The starting design is a 66-residue minibinder with three helices, modelled against a glyoxalase from Bacillaceae.

Target sequence: MDFHFKSIDHFQLASPNGSEDISRSFYHGILKLREVEKPETLKANGGVWFEAGSINIHIGTEEPFIPARKAHPALEIKNLPALKQHLIDNEISFIEDERLPGANRIYVADPFGNRIEILEWNK

Starting design: MSEEERESRELLEKLARAAKEKGYDSEEYKKYAKELKEKYPRFTARFIVFAAKMYLRVMAERKAAQ

A model of the two together, with the target as the first chain:
């Protein structure tokens, strides 16, 4: 009779129609997520899906596309310093933030302007 | 694959090839960069350069994984 939530299954971000290869360049090429094949029943919808461990990200397409100004996902990472150096090496800007006690975190934008928070807890 | 995705892929391929073979200051690169910007007005010039650098590598990696 009781129900309970288990985990976040995935989150979805949006991108302009036809921009799937741009999503691949950023989410696979830079963030090193693995592209996963969409179910056959959804292949006609456009977009592209990515995973890493328990993280599942769906980059859907929509028209018109406008990135959210405030809403964003947050990804927990191991070895945030290595990611920061990787972003620097690829000339990708990010904003560091010290306001969350117990964590180191940054904000990065994908090519479409979607804001992504990335953090590492100190313990 | 949608027609829009196919069109964007063709444009990205031309852009990346122009950047690699002719350079980022070439008229060929600038032509395709302008076309990409017109298709995706929110892209910055910096991101277009990023896309040109990464496209051929990422597509080669996808093919190798098959």
């Amino acid at each position: 009779m009781d129900f309970h939530f288990k985990s976040i299954d995935h989150f979805q971000l949006a991108s302009p129609n036809g921009s799937e290869d741009i999503s691949r360049s950023f989410y696979h090429g830079i963030l090193k997520l693995r592209e996963v094949e969409k179910p056959e029943t959804l292949k006609a919808n456009g977009g592209v899906w990515f995973e890493a461990g328990s993280i599942n990200i769906h980059i859907g397409t929509e028209e018109p596309f406008i990135p959210a100004r405030k809403a964003h996902p947050a990804l927990e990472i191991k070895n945030l310093p290595a990611l920061k150096q990787h972003l620097i090496d690829n000339e990708i800007s990010f904003i560091e933030d010290e306001r969350l006690p117990g964590a180191n975190r940054i904000y990065v934008a994908d090519p479409f302007g979607n804001r992504i928070e990335i953090l590492e807890w100190n313990k | 694959m949608s027609e829009e995705e196919r069109e964007s892929r063709e444009l990205l391929e031309k852009l990346a090839r122009a950047a690699k073979e002719k350079g980022y200051d070439s008229e060929e690169y600038k032509k395709y960069a302008k076309e990409l910007k017109e298709k995706y007005p929110r892209f910055t010039a910096r991101f277009i350069v990023f896309a040109a650098k990464m496209y051929l590598r990422v597509m080669a990696e996808r093919k190798a994984a098959q």

The binder's first helix lies along target N17 to R24, making mostly polar contacts. The loop carrying binder Y40, R42 and F43 covers target P16, I22, P67 and F112, and the third helix runs beside the target helix that spans D21 to I30. All structures and outcomes here come from computation, and none was measured experimentally. Each design is built on and compared with the best so far, called the incumbent.

Would the R42F+M59K design be a stronger or a weaker candidate for binding the target?

Prediction: Neither; it seems equivalent. In the binder's loop, R42 rests against target P67, whereas the new phenylalanine meets target P16 and F65. In the third helix, M59 touches target D21, but lysine finds no lasting partner. Binder Y40 also loses contact with target I22. Gains and losses may cancel, and the starting design remains the incumbent.

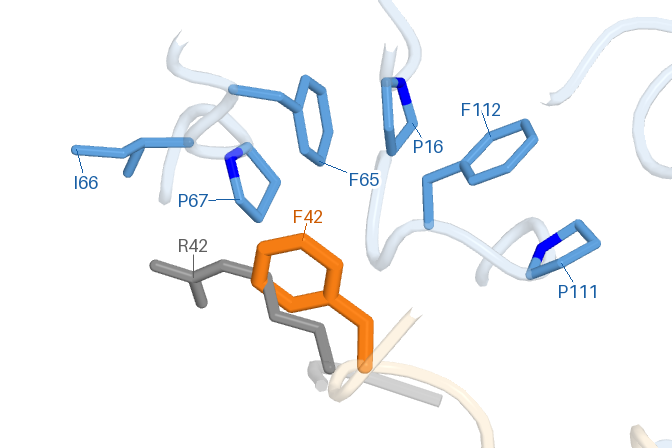
R42F is shown near target P16, F65 and P67, with the old side chain gray, the new one orange and target residues blue. Each close-up shows one of several predicted models, with close polar atoms joined by dashes; only those that persist from model to model count as bonds in the text.

Is binding to the target preserved in the R42D+M59F design?

Prediction: Yes, essentially preserved. Binder D42 leaves target P67 for P16 and F65, hydrogen bonding to the latter's backbone, while binder F59 makes no stable contact. The binder shifts, moving its Y40 from target P16 and S19 toward N17. Positions 42 and 59 appear to tolerate quite different chemistry, but neither replacement is kept.

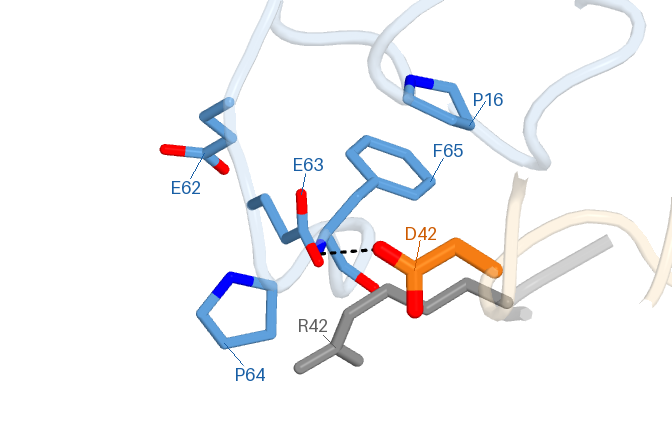
R42D is shown near target P16 and F65, with the old binder laid onto the new pose.

Is the interaction with the target likely to be reinforced by R9M+E61A?

Prediction: No, likely undermined severely. In the incumbent, first-helix R9 forms a salt bridge with target D21, and third-helix E61 hydrogen bonds to target H28. Methionine and alanine cannot reproduce these polar links, and the design has no reliable placement on the target. Either replacement, or both, could be responsible.

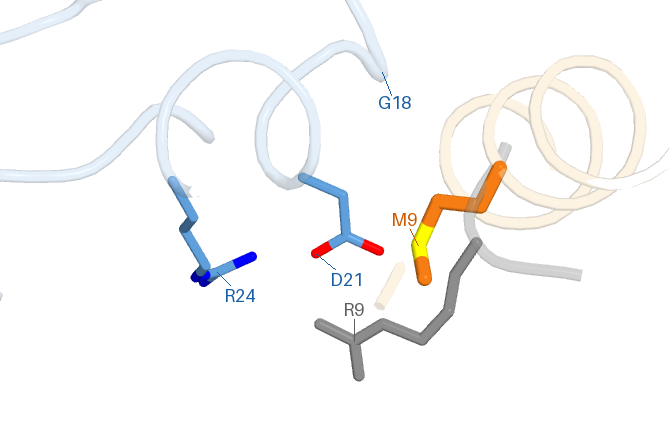
R9M is shown with target G18, D21 and R24.

Would E5D+R57K make a stronger or a weaker candidate?

Prediction: Much weaker, it seems. Binder E5, in the first helix, forms a salt bridge with target R24, and binder R57, in the third, hydrogen bonds to the backbone of target G29. Both replacements conserve charge, yet no dependable pose emerges. Reach or shape may therefore matter at one or both positions.

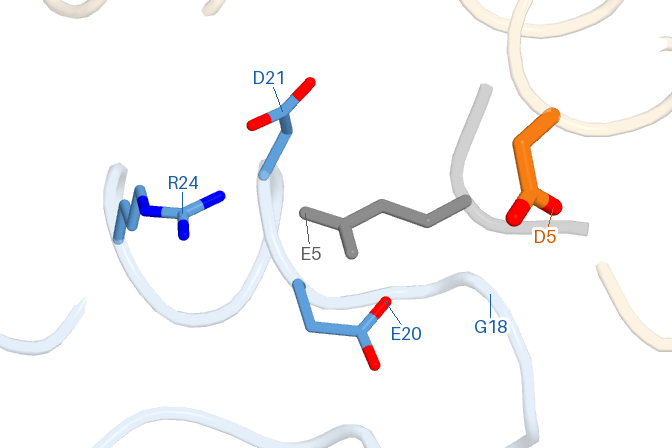
E5D is shown among target E20, D21 and R24.

Is binding preserved in the E5Y+M54Q design?

Prediction: No, it is greatly reduced. Tyrosine removes the charge that pairs binder E5 with target R24, and glutamine puts a polar amide where third-helix M54 lies against target G29. The modelled arrangement is too uncertain to show what either new side chain does.

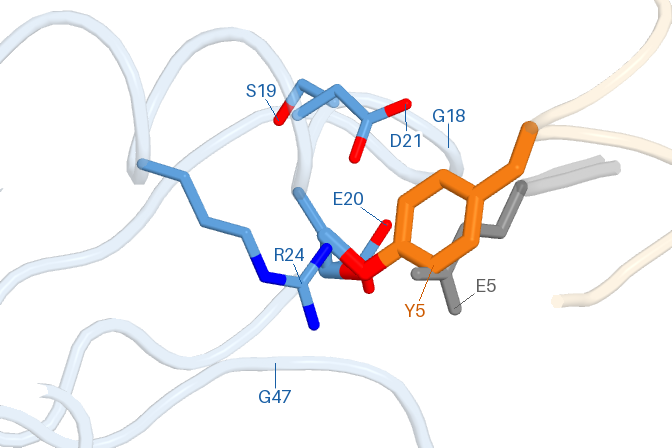
E5Y is shown beside target E20, D21 and R24.

Is the interaction likely to be reinforced by F50D?

Prediction: No, likely undermined. The ring of binder F50 projects from the third helix onto target S25, F26 and I30. With aspartate, the binder cannot be placed with confidence. A small, charged side chain probably suits this largely nonpolar patch poorly, since it covers less surface and is costly to remove from water.

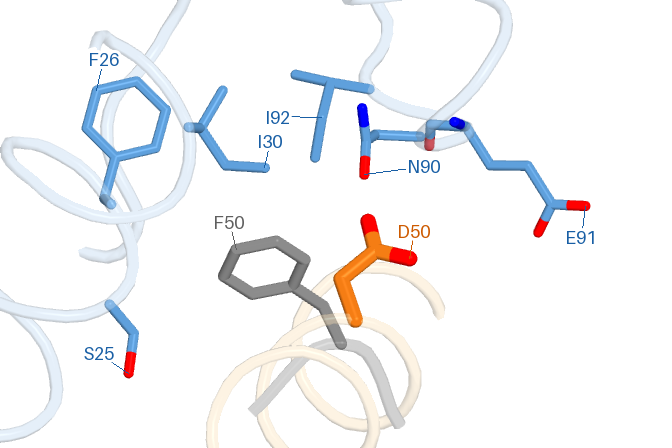
F50D is shown with target S25, F26, I30 and I92.

Would the E61H design be a stronger or a weaker candidate?

Prediction: Far weaker, it seems. Binder E61 hydrogen bonds to target H28, and histidine changes both the charge and the geometry offered to that residue. This may spoil the pairing, but without a trustworthy pose the size of the drop is unexplained.

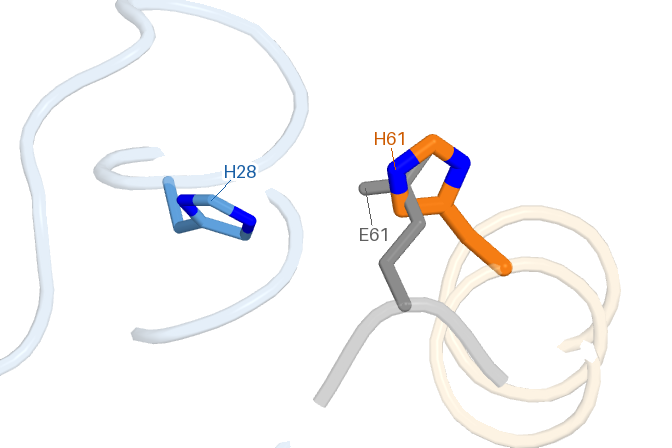
E61H is shown next to target H28.

Is binding to the target preserved in the Y40F design?

Prediction: Preserved and improved. In the binder's loop, Y40 lies against target P16, S19 and I22 and hydrogen bonds to the backbone of G18. Phenylalanine gives up that bond and settles against target P16, G18 and S19. The ring may fit this stretch more comfortably without its hydroxyl, suggesting that a hydrogen bond is not always worth keeping. Y40F is carried forward in the new incumbent.

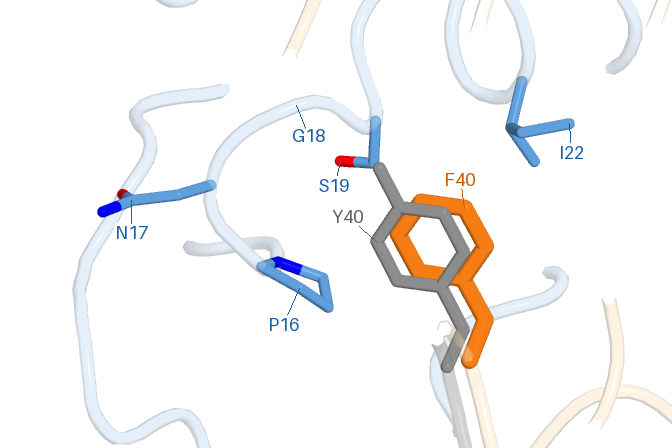
Y40F is shown against target P16, G18, S19 and I22.

Is the interaction likely to be reinforced by F50T+Y55W?

Prediction: No, likely undermined. Binder F50 now spans target S25, I30 and N90, whereas the smaller threonine reaches only target I92. Further along the third helix, W55 touches target D21 just as tyrosine does. Binder V58 and R62 lose contact with target R24, and R62 loses its salt bridge to target E35. Removal of the ring at position 50 is a plausible cause, consistent with F50D, though Y55W may contribute.

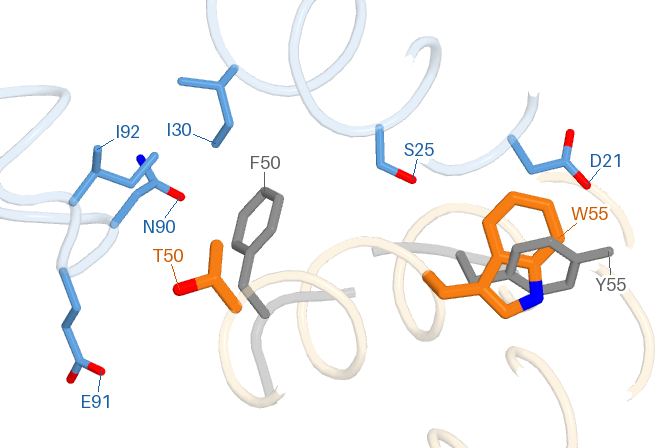
F50T and Y55W are shown with target D21, S25, I30, N90 and I92.

Would S8H+R62D make a stronger or a weaker candidate?

Prediction: Much weaker, it seems. The small S8 in the binder's first helix hydrogen bonds to the backbone of target G18, where histidine may be too bulky. At the end of the third helix, R62D reverses a charge that pairs with target E35. No convincing pose results, and the two effects cannot be separated.

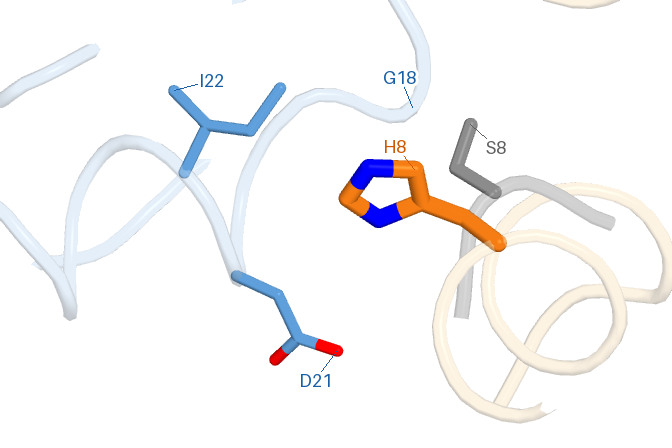
S8H is shown near target G18, D21 and I22.

Is binding preserved in the R9N design?

Prediction: No, it is sharply reduced. Binder R9 pairs with target D21, despite lying near the like charge of target R24. Asparagine is shorter and neutral, and it leaves the binder's placement unresolved. This single replacement suggests that the salt bridge outweighs the nearby repulsion, which also fits R9M+E61A.

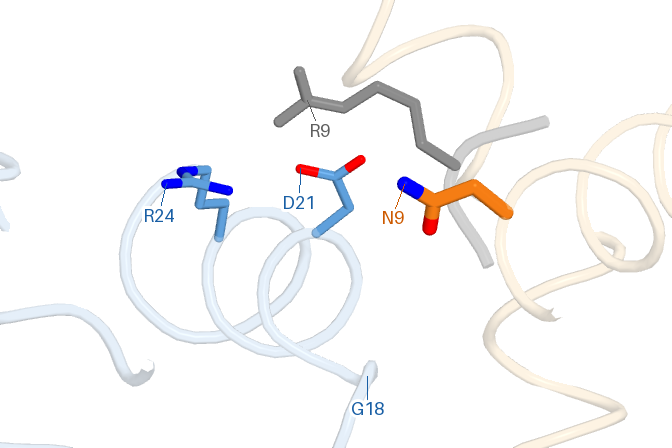
R9N is shown beside target G18, D21 and R24.

Is the interaction with the target likely to be reinforced by F43L?

Prediction: Yes, likely reinforced substantially. In the binder's loop, F43 contacts target I22, P111 and F112. Leucine keeps I22 and P111, and binder L12 gains a contact with target D21. A smaller hydrophobic side chain may let the binder seat more easily, although these modest contact changes do not fully explain so large a gain. The incumbent now carries Y40F+F43L.

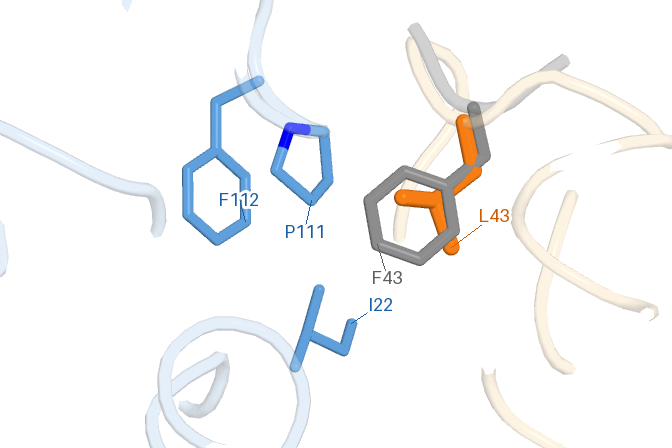
F43L is shown against target I22, P111 and F112.

Would the S8L design be a stronger or a weaker candidate?

Prediction: Far weaker, it seems. Leucine lacks the hydroxyl with which binder S8 can bond to the backbone of target G18, and it needs more room. The model finds no reliable way to seat this design. As with histidine at this position, bulk may keep the first helix from approaching the target loop.

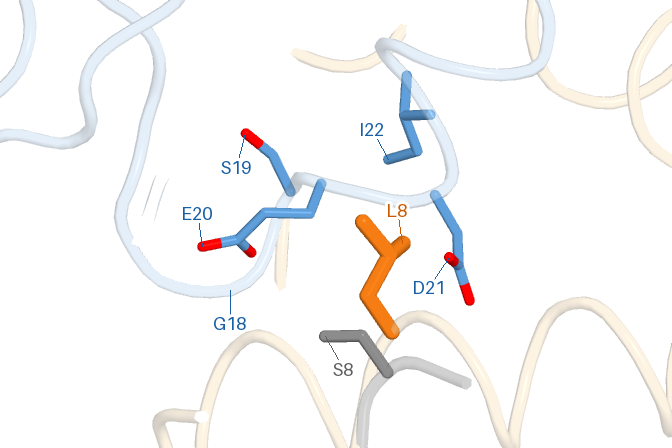
S8L is shown near target G18, S19 and D21, with the variant laid onto the earlier design's pose.

Is binding preserved in the E4R+S8Q design?

Prediction: No, it is greatly reduced. First-helix E4 rests against target N17, next to the link between binder S8 and target G18. Arginine reverses the charge at position 4, while glutamine can still hydrogen bond but is much longer than serine. The pose is uncertain. The result fits a need for a small residue at position 8, though E4R may share the responsibility.

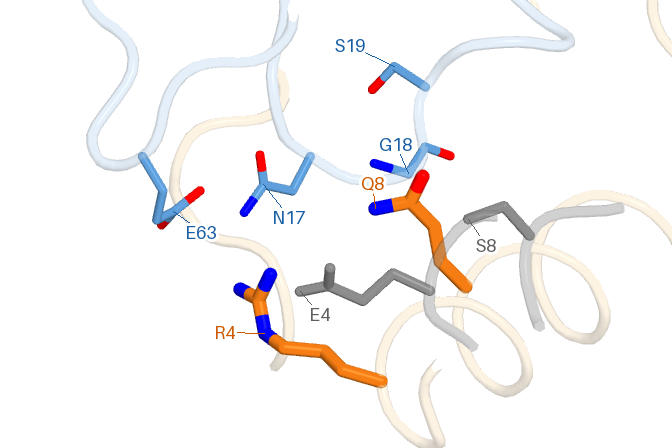
E4R and S8Q are shown with target N17, G18, S19 and E63.

Is the interaction likely to be reinforced by R62Q?

Prediction: No, likely undermined. Binder R62 lies against target R24 and forms a salt bridge with target E35, whereas the shorter, neutral glutamine holds on to neither. Binder V58 also loses target H28. A new hydrogen bond from binder R46 to the backbone of target E91 apparently does not compensate.

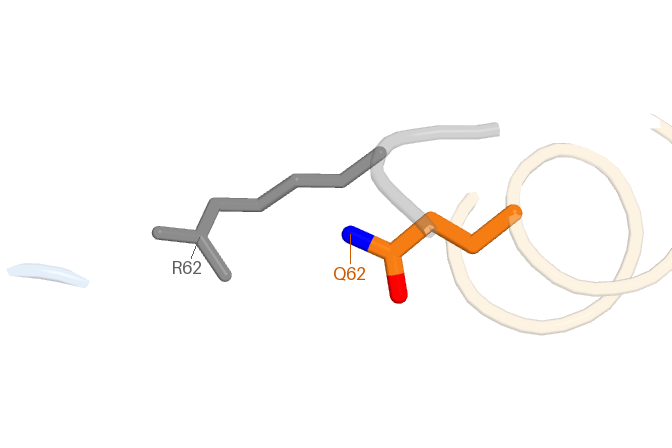
R62Q is shown with the old binder laid onto the new pose and no target residue close enough to draw.

Would E5D alone make a stronger or a weaker candidate?

Prediction: Much weaker, it seems. Binder E5 lies against target E20 and reaches target R24 to form a salt bridge. Aspartate, one methylene shorter, loses both contacts but stays near the negative charge of E20, so it probably keeps a repulsion without the balancing attraction. Binder R46 again gains its bond to target E91. E5D could by itself account for the earlier E5D+R57K result.

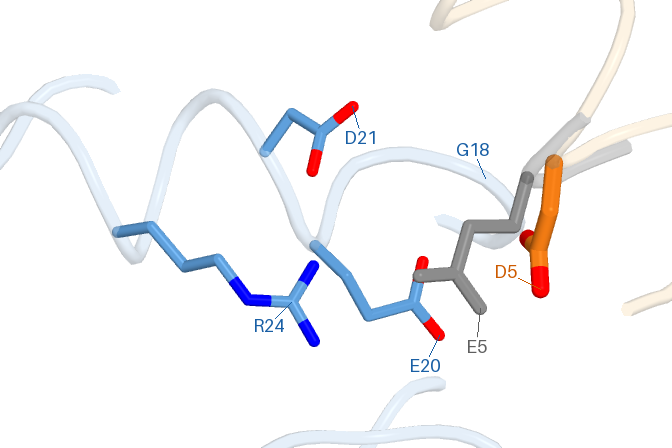
E5D is shown with target G18, E20, D21 and R24.

Is binding to the target preserved in the V49K+M54Y design?

Prediction: Preserved and improved. In the third helix, M54 only grazes target G29, whereas tyrosine spreads across target R24, S25, H28 and G29 and hydrogen bonds to H28. Binder F50 gains target G29, while binder V58 loses target R24 and H28, and binder E61 loses its bond to H28. Position 49 has no persistent target contact as either valine or lysine. Tyrosine is thus the likelier source of the gain, but no design isolates it. Both replacements join the incumbent.

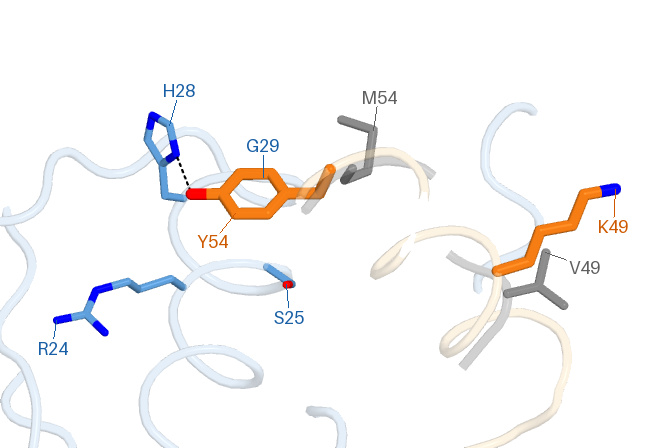
M54Y and V49K are shown with target R24, S25, H28 and G29.

Is the interaction likely to be reinforced by E5N+R57H?

Prediction: No, likely undermined. Binder N5 still touches target E20 but cannot form the salt bridge to target R24. Binder R57 only brushes target H28 and G29 in the incumbent, and histidine has no regular partner. Binder L12 gains contact with target I22. The lost salt bridge is a plausible cause, in line with the other replacements at position 5, although R57H is not excluded.

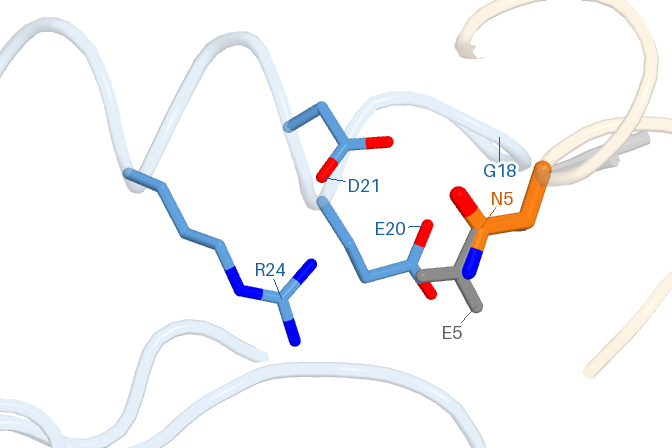
E5N is shown among target E20, D21 and R24.

The best design overall carries Y40F+F43L+V49K+M54Y. It is predicted to be a far better candidate than the start, and its interface is modelled with confidence.

Final design: MSEEERESRELLEKLARAAKEKGYDSEEYKKYAKELKEKFPRLTARFIKFAAKYYLRVMAERKAAQ

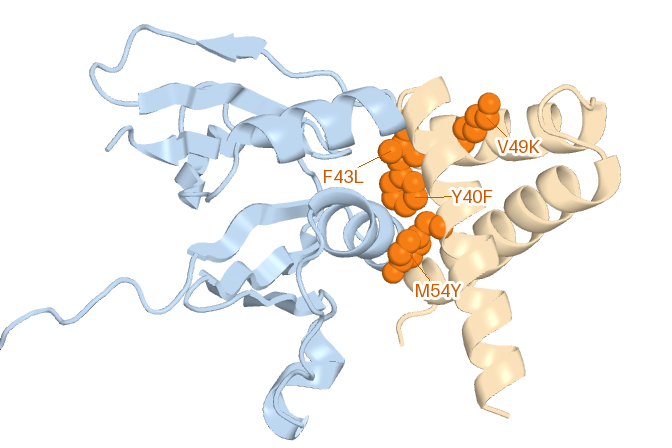
The whole final complex is shown with the target pale blue, the binder pale orange and the side chains that differ from the start as orange spheres.

Against this target, the predictions favor precise polar contacts from the binder's first helix: a glutamate at position 5 that reaches target R24, a small serine at 8 for the backbone of target G18, and an arginine at 9 for target D21. Binder E4 adds a hydrogen bond to target N17. In the binder's loop they favor hydrophobic side chains of suitable size, with phenylalanine at 40 over target P16 to I22 and leucine at 43 against target I22 and P111.

Along the third helix they favor aromatic rings. Binder F47, which is never varied, covers target I22, S25, F26 and P111. Binder F50 sits by target I30, and binder Y54, introduced together with K49, lies along the target helix and bonds to H28. Binder positions 42 and 59 appear permissive.

The predictions argue against shortening or neutralizing binder E5 or R9, enlarging S8, or making F50 small and polar. They also disfavor E61H and R62Q, although both are tested before Y54 is present, and neither E61 nor R62 is a steady contact in the final interface.